User: What surface does this antibody Fv cover on the cold shock domain-containing protein from Zooshikella?

Target, possibly one domain of the protein: MNTQCVGHVKWYCQNNGIGCIDIDGVIQVYINHSSFKEPGRYQLTPGQEVRLLLSRKGKGTHLASHVSPI

Starting design: VH: QVQLVQSGAEVKKPGSSVKVSCKAFGGSISNLVLSWVRQAPGQGLEWMGRISALFDAANYAQKFQGRVTLIADKSTNTAYMELSSLRSEDTAVYYCAGVRTGTLHLALEIWGQGTMVTVSS VL: DIQMTQSPSSLSASVGDRVTITCRASQGISNDLAWYQQKPEKAPKSLIYAASSLESGVPSRFSGSGSGTDFTLTISSLQPEDFATYYCQQDYNVPATFGGGTKVEIK

In silico complex, binder last:
Amino acid sequence: MNTQCVGHVKWYCQNNGIGCIDIDGVIQVYINHSSFKEPGRYQLTPGQEVRLLLSRKGKGTHLASHVSPI
Amino acid sequence: QVQLVQSGAEVKKPGSSVKVSCKAFGGSISNLVLSWVRQAPGQGLEWMGRISALFDAANYAQKFQGRVTLIADKSTNTAYMELSSLRSEDTAVYYCAGVRTGTLHLALEIWGQGTMVTVSS
Amino acid sequence: DIQMTQSPSSLSASVGDRVTITCRASQGISNDLAWYQQKPEKAPKSLIYAASSLESGVPSRFSGSGSGTDFTLTISSLQPEDFATYYCQQDYNVPATFGGGTKVEIK
Repeated sequence: MNTQCVGHVKWYCQNNGIGCIDIDGVIQVYINHSSFKEPGRYQLTPGQEVRLLLSRKGKGTHLASHVSPI
Repeated sequence: QVQLVQSGAEVKKPGSSVKVSCKAFGGSISNLVLSWVRQAPGQGLEWMGRISALFDAANYAQKFQGRVTLIADKSTNTAYMELSSLRSEDTAVYYCAGVRTGTLHLALEIWGQGTMVTVSS
Repeated sequence: DIQMTQSPSSLSASVGDRVTITCRASQGISNDLAWYQQKPEKAPKSLIYAASSLESGVPSRFSGSGSGTDFTLTISSLQPEDFATYYCQQDYNVPATFGGGTKVEIK
């Protein structure tokens, strides 16, 4: 089940295209190149607002997809 | 606009458990991130944990990990805080407090009225 | 855990005085700092979020400043209804700790 939500960048490594998004202070989810809605090179900074689809991947883990900067 | 209304005061024995309810009116708890905060008599505020009903996810202060369970029941629009193995030091007013989902800063904008829990032998 | 140190623990002031309350975090918390007002026998009320953003309906005599570790709540002209205890809270990391509070008494 995919839920559209707003998250905020916790950290982002531009060189590797990986990062972590915080959602409401209750979920932290890792992202990579394939997580983004549109292909491209992104510069994300801590606190930056993003939209994403959040899905549950068993055992309380979550997966982010369709990530897009606001 | 959204109001949080909590259950009434409770008197408990050491070693027992308490379950405090927090019902939302004027909005869905699915749109809120709900925190639980307690205040012992004459003392300051202490954060216990928070829950998102939308994501079925909770975080707890390590001090309370293993003793506190936060529950959100979307069907009744009610959140619960259950605290087990009560001790006299758990005597406090317990608040539920919330903020809309998706906000960067999780300041607690909506507060319930508080529930006094007294633990005495 | 991030410790939040508030000072002073209490103060007395006259109506019309400028009141300053400080809050210091044990580590950097950016601007992830809120201020609350609590009157006796009542739930706290949110005044300020993001260190300096005033909540809707809060009088403009209240203001917040600071970032990183040092934060200030200011009441520019104290009113009788401002008699209360004020708390800061960080929400940079779990647990979202509160300061110890500052009791403001009106002379």

Model: It covers the target's loop at Asp24 and Gly25 and the strands around it. With each chain numbered sequentially, heavy Val33, Thr101, Gly102 and Leu106 surround target Asp24, while heavy Arg50 and Asn59 hydrogen-bond to the Gly25 backbone. Heavy Phe55 lies on a hydrophobic patch that includes target Ile23 and Ile27. All structures and binding effects here are computed, not measured.

User: True or false: changing heavy arginine 50 to phenylalanine and heavy leucine 106 to glutamate would cost some binding.

Model: True, predicted binding falls sharply. The design has no reliable pose, so its contacts are unknown. Phenylalanine cannot reproduce arginine's hydrogen bond to target Gly25, and glutamate brings negative charge where leucine touched target Asp24. Either could be responsible.

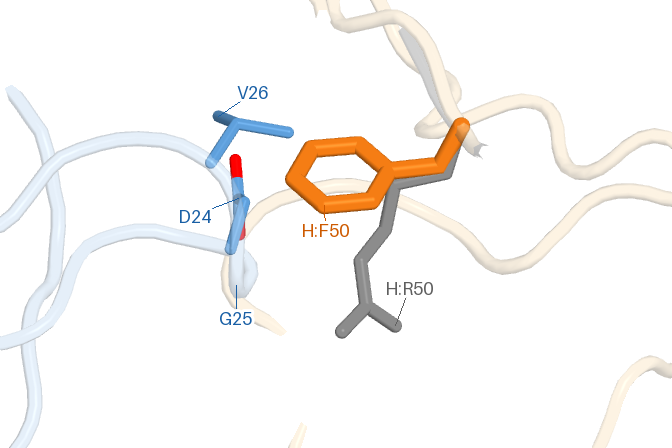
Heavy arginine 50 to phenylalanine is overlaid on the earlier pose, with the old side chain gray, the new one orange, and target Asp24, Gly25 and Val26 blue. Here and below, any dashes link polar atoms that lie close in one sampled model; the text goes by what most predictions agree on, which may be fewer bonds.

User: Does heavy threonine 101 to tyrosine weaken binding?

Model: Yes, the predicted loss is large. Threonine rests against target Asp24, whereas the tyrosine design cannot be placed with confidence. A rigid aromatic ring may fit poorly there.

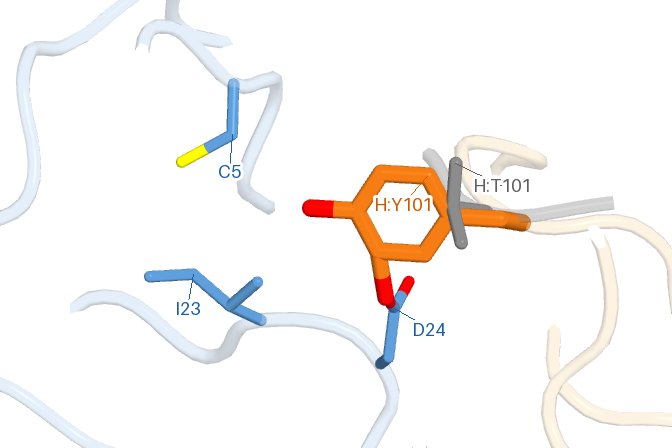
Heavy threonine 101 to tyrosine is shown with target Cys5, Ile23 and Asp24.

User: If we change heavy leucine 54 to serine and heavy threonine 103 to glutamine, do we lose affinity?

Model: No, we gain predicted affinity, and this becomes the best design so far. Neither residue at 54 holds a steady contact, and glutamine, like threonine, only grazes target His8 and Asp24. The contacts don't explain the gain.

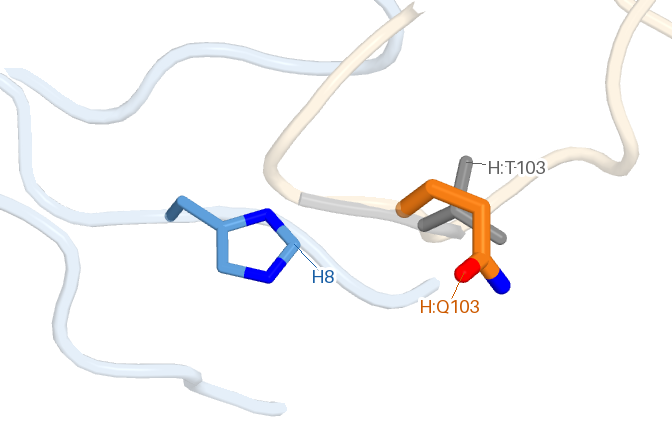
Heavy threonine 103 to glutamine appears beside target His8.

User: True or false: light tyrosine 92 to aspartate with light valine 94 to leucine would cost some binding.

Model: False; modelled binding is retained, though neither edit is kept. Position 92 still hydrogen-bonds to target Lys10 through its own backbone, which probably makes the side chain less important. Position 94 still just brushes target Gly25.

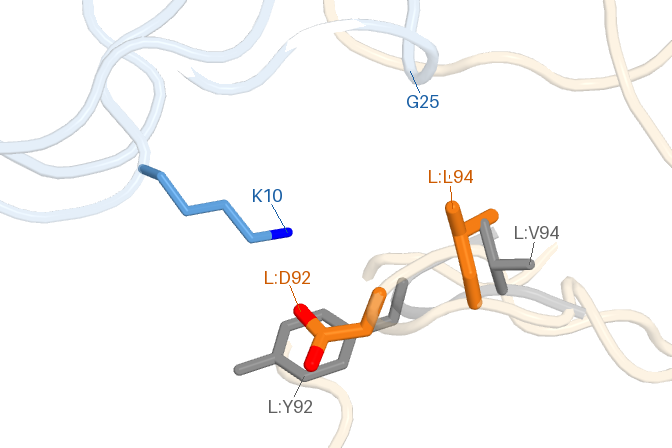
Light tyrosine 92 to aspartate and valine 94 to leucine appear with target Lys10 and Gly25.

User: Does heavy serine 52 to alanine with heavy threonine 101 to isoleucine weaken binding?

Model: Yes, greatly in the prediction, and no dependable pose emerges. Serine lightly touched target Asp24 and Val26, and threonine lay against Asp24. Both edits remove a hydroxyl near that acidic residue, which may be unfavorable, but their effects aren't separated.

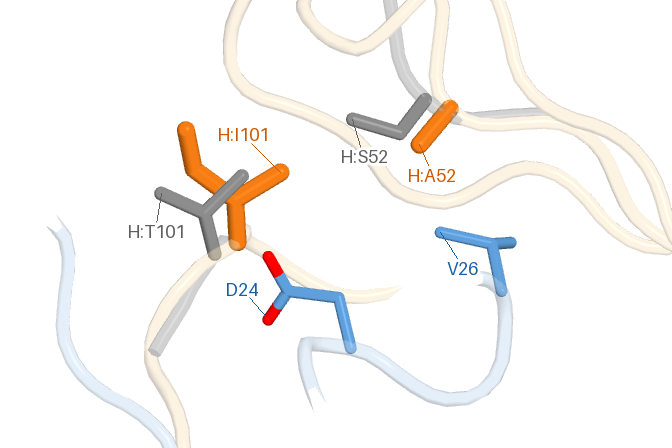
Heavy serine 52 to alanine and threonine 101 to isoleucine appear with target Asp24 and Val26.

User: If we change heavy serine 52 to arginine and heavy glycine 102 to asparagine, do we lose affinity?

Model: Yes, computed affinity falls steeply, leaving the pose uncertain. Glycine's backbone hydrogen-bonded to target Asp24, with serine also close by. Larger side chains at either position could crowd that loop.

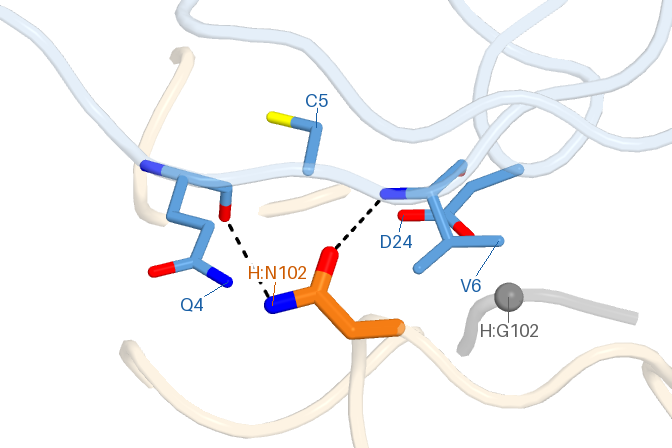
Heavy glycine 102 to asparagine is shown with target Gln4, Cys5, Val6 and Asp24.

User: True or false: heavy phenylalanine 55 to leucine would cost some binding.

Model: False; it gains predicted binding and joins the best design so far. Leucine keeps contact with target Ile23 and Ile27 but gives up Cys5 and Leu54. The backbones of heavy Leu55 and Asp56 now hydrogen-bond to target Arg56. The smaller hydrophobic side chain may let the heavy loop settle better.

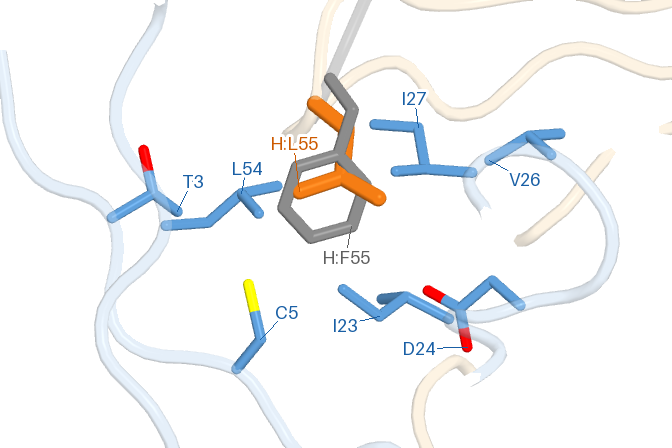
Heavy phenylalanine 55 to leucine appears among target residues including Cys5, Ile23, Ile27 and Leu54.

User: Does heavy serine 54 to glycine weaken binding?

Model: No, modelled binding looks unaffected, and serine stays. Neither residue steadily contacts the target. Heavy Asp56 loses its backbone hydrogen bond to target Arg56, apparently at little cost.

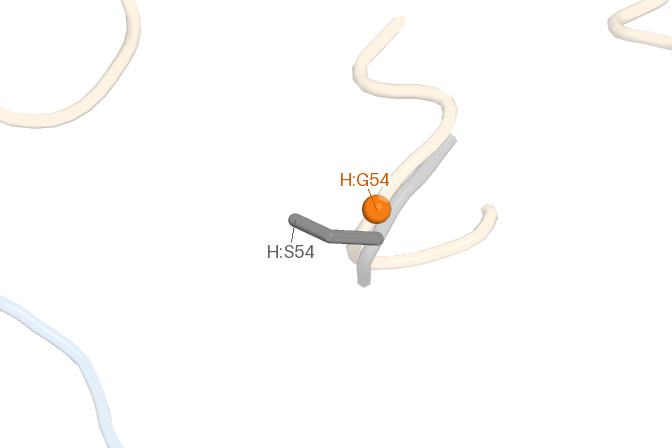
Heavy serine 54 to glycine is shown with no target residue close enough to draw.

User: If we change heavy serine 52 to glycine, do we lose affinity?

Model: No, predicted affinity holds, but the edit isn't adopted. Serine sits against target Val26, which glycine hardly reaches. The hydroxyl seems dispensable, shifting suspicion toward isoleucine in the earlier design with heavy Ala52 and Ile101.

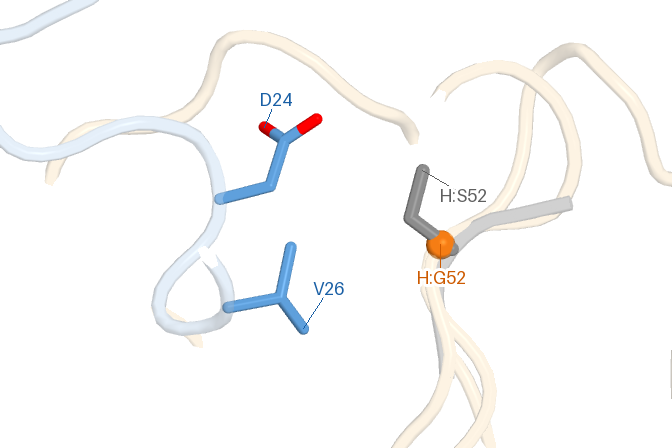
Heavy serine 52 to glycine appears beside target Asp24 and Val26.

User: True or false: heavy glutamine 103 to threonine with heavy leucine 104 to arginine would cost some binding.

Model: True, computed binding declines, so both are dropped. Arginine keeps leucine's contacts with target His8 and Gly47, while threonine loses glutamine's faint touch on Asp24. Hydrogen bonds even appear elsewhere, to target Val26 and Lys10, so the contacts offer no clear explanation.

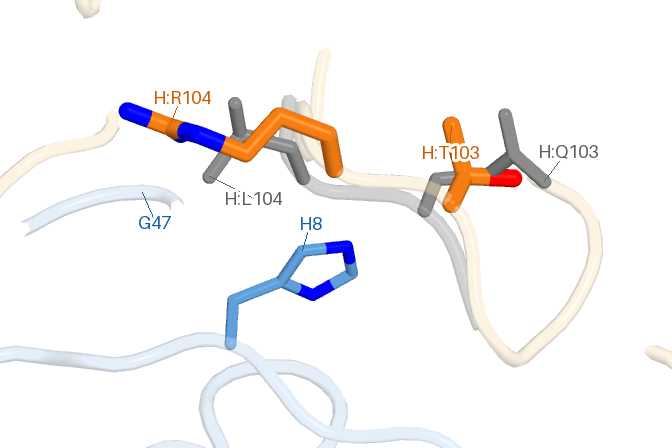
Heavy glutamine 103 to threonine and leucine 104 to arginine appear with target His8 and Gly47.

User: Does heavy serine 54 to leucine with heavy leucine 104 to arginine weaken binding?

Model: No, predicted binding is about the same, and neither edit is kept. Leucine adds a contact with target Thr3 that serine lacked, and arginine again lies against target His8 and Gly47.

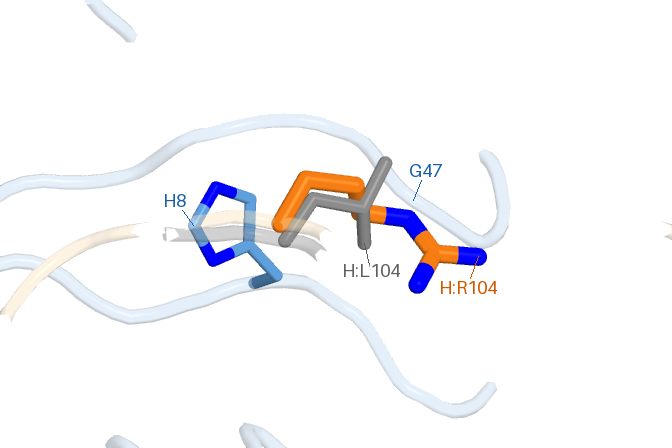
Heavy leucine 104 to arginine is shown with target His8 and Gly47.

User: If we change heavy leucine 104 to lysine, do we lose affinity?

Model: No, affinity is expected to hold, though leucine stays. Lysine meets the same target residues, His8 and Gly47, perhaps using its hydrocarbon stem in leucine's place.

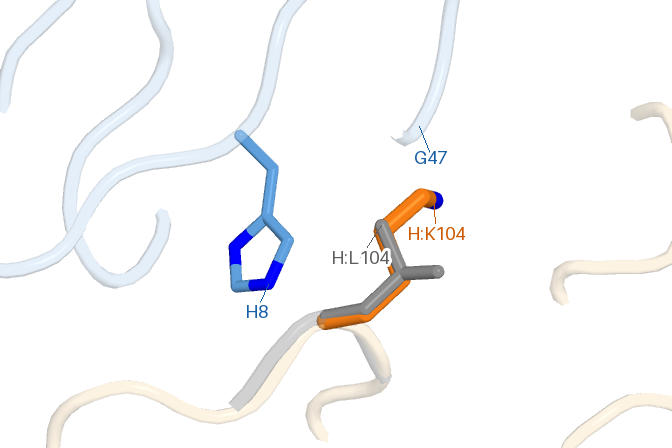
Heavy leucine 104 to lysine appears beside target His8 and Gly47.

User: True or false: light tyrosine 92 to leucine would cost some binding.

Model: False; computed binding is retained, with no gain to carry forward. The hydrogen bond to target Lys10 survives, as it does with aspartate, consistent with its coming from the binder's backbone.

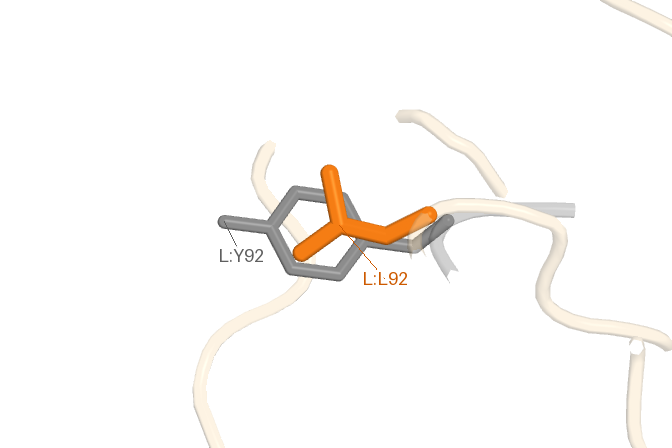
Light tyrosine 92 to leucine is shown with no target residue near enough to draw.

User: Does heavy aspartate 56 to glutamate with heavy glycine 102 to arginine weaken binding?

Model: Yes, predicted binding is far weaker. Glutamate loses aspartate's salt bridge and backbone hydrogen bond to target Arg56, and heavy Leu55 loses its bond there too. Arginine keeps glycine's backbone bond to target Asp24, adds a salt bridge to it and touches Cys5. The loosened hold on Arg56 or crowding at 102 may outweigh those additions.

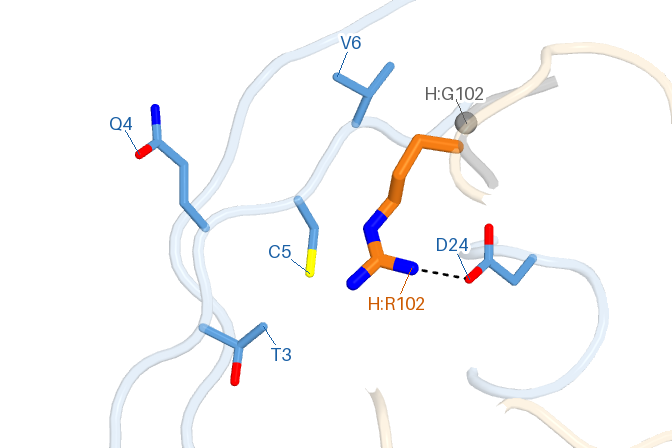
Heavy glycine 102 to arginine appears with target Thr3, Gln4, Cys5, Val6 and Asp24.

User: If we change heavy valine 33 to leucine and heavy leucine 104 to isoleucine, do we lose affinity?

Model: Yes, modelled affinity drops severely, with no trustworthy pose. Valine touched target Asp24, where a longer residue may not fit. Alternatively, isoleucine's branch near the backbone may disturb the contact with target His8 and Gly47.

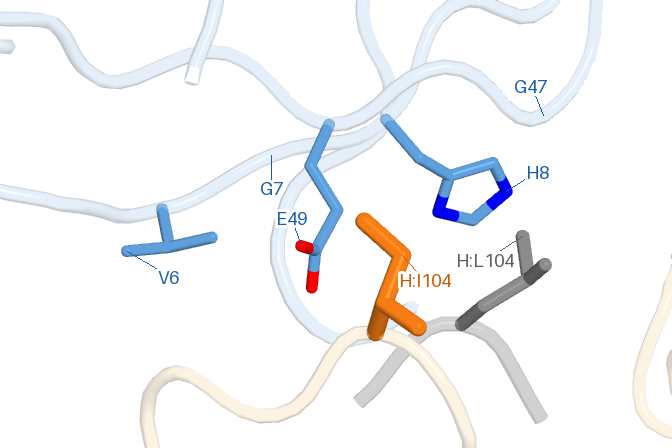
Heavy leucine 104 to isoleucine appears among target residues including His8, Gly47 and Glu49.

User: True or false: heavy leucine 104 to arginine alone would cost some binding.

Model: False; predicted binding is retained, as are the contacts with target His8 and Gly47, and leucine stays. This points to removing heavy Gln103 as the likely cause of the loss when Thr103 accompanied Arg104.

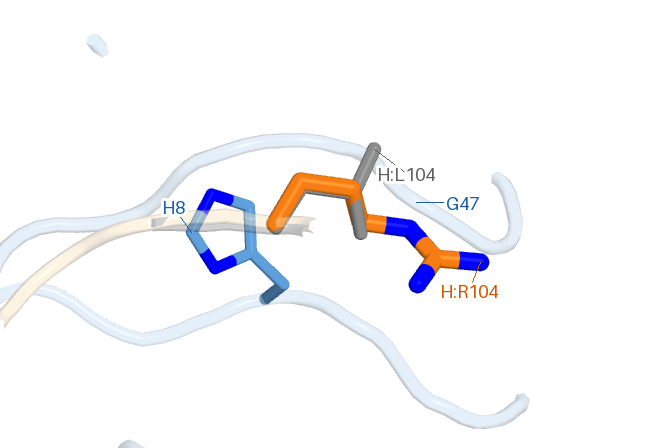
Heavy leucine 104 to arginine appears beside target His8 and Gly47.

User: Does heavy serine 54 to tyrosine with light aspartate 32 to tyrosine weaken binding?

Model: No, it strengthens predicted binding, and both edits enter the best design so far. Neither old residue had a steady contact. Heavy Tyr54 now rests on target Thr3 and hydrogen-bonds to the Gln4 backbone, while light Tyr32 skims target Gly47. The reach and hydroxyl of Tyr54 offer a plausible reason, but neither edit is tested alone.

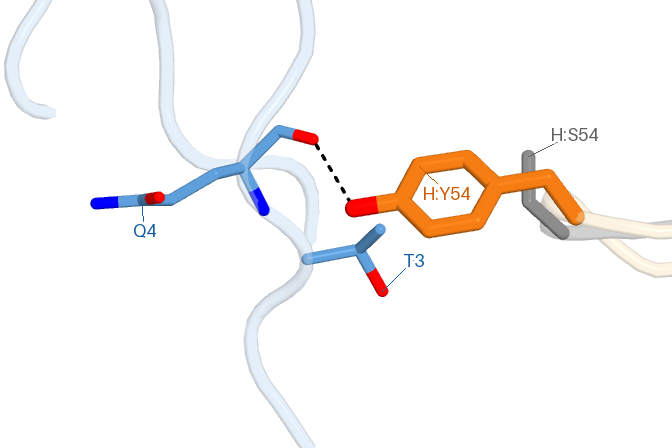
Heavy serine 54 to tyrosine is shown with target Thr3 and Gln4.

User: If we change heavy threonine 101 to arginine and light valine 94 to asparagine, do we lose affinity?

Model: No, computed affinity is kept, though the edits are not. Arginine preserves the contact with target Asp24 and adds a salt bridge, and asparagine turns a glancing touch on target Gly25 into a hydrogen bond to its backbone. However, heavy Asn59 loses its bond to Gly25, and both it and heavy Ala57 leave target Val26. Gains and losses may cancel.

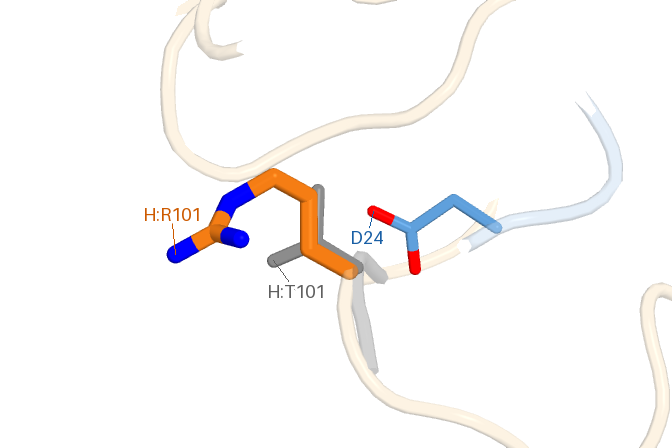
Heavy threonine 101 to arginine appears beside target Asp24.

User: Which design is best overall, and what does this target want?

Model: The best carries heavy Tyr54, Leu55 and Gln103 with light Tyr32, and is predicted to bind far better than the start.

Its sequence is: VH: QVQLVQSGAEVKKPGSSVKVSCKAFGGSISNLVLSWVRQAPGQGLEWMGRISAYLDAANYAQKFQGRVTLIADKSTNTAYMELSSLRSEDTAVYYCAGVRTGQLHLALEIWGQGTMVTVSS VL: DIQMTQSPSSLSASVGDRVTITCRASQGISNYLAWYQQKPEKAPKSLIYAASSLESGVPSRFSGSGSGTDFTLTISSLQPEDFATYYCQQDYNVPATFGGGTKVEIK

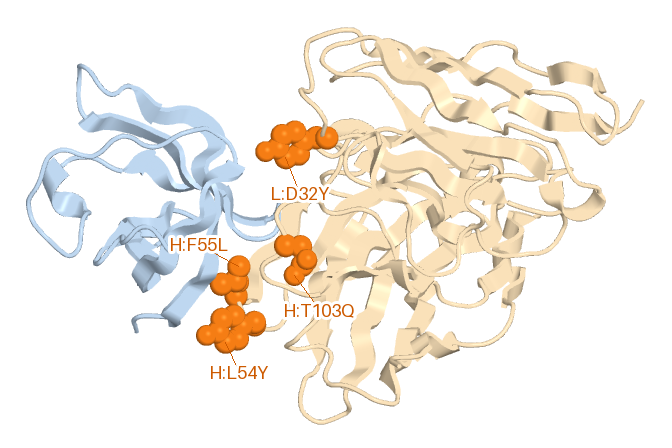
The whole final complex shows the target pale blue, the binder pale orange and the side chains that differ from the start as orange spheres.

The predictions favor preserving the close fit around target Asp24, Gly25 and Val26. That means compact heavy Val33 and Gly102, a small residue at heavy 52, hydrophobic heavy Leu106, and hydrogen bonds from heavy Arg50 and Asn59. Heavy 101 appears to suit threonine or flexible, positive arginine, but not tyrosine and probably not isoleucine.

Around that core, they favor leucine over phenylalanine at heavy 55, against target Ile23 and Ile27, and probably aspartate at heavy 56, facing target Arg56. Glutamine seems preferable at heavy 103, and the tyrosines at heavy 54 and light 32 help when introduced together. Heavy 104 accepts leucine or long basic side chains, and light 92 tolerates varied chemistry.

The main thing to avoid seems to be added bulk or negative charge beside target Asp24, with arginine at heavy 101 the exception. Every large predicted loss includes an edit there, although most of those edits come in pairs, leaving individual blame uncertain.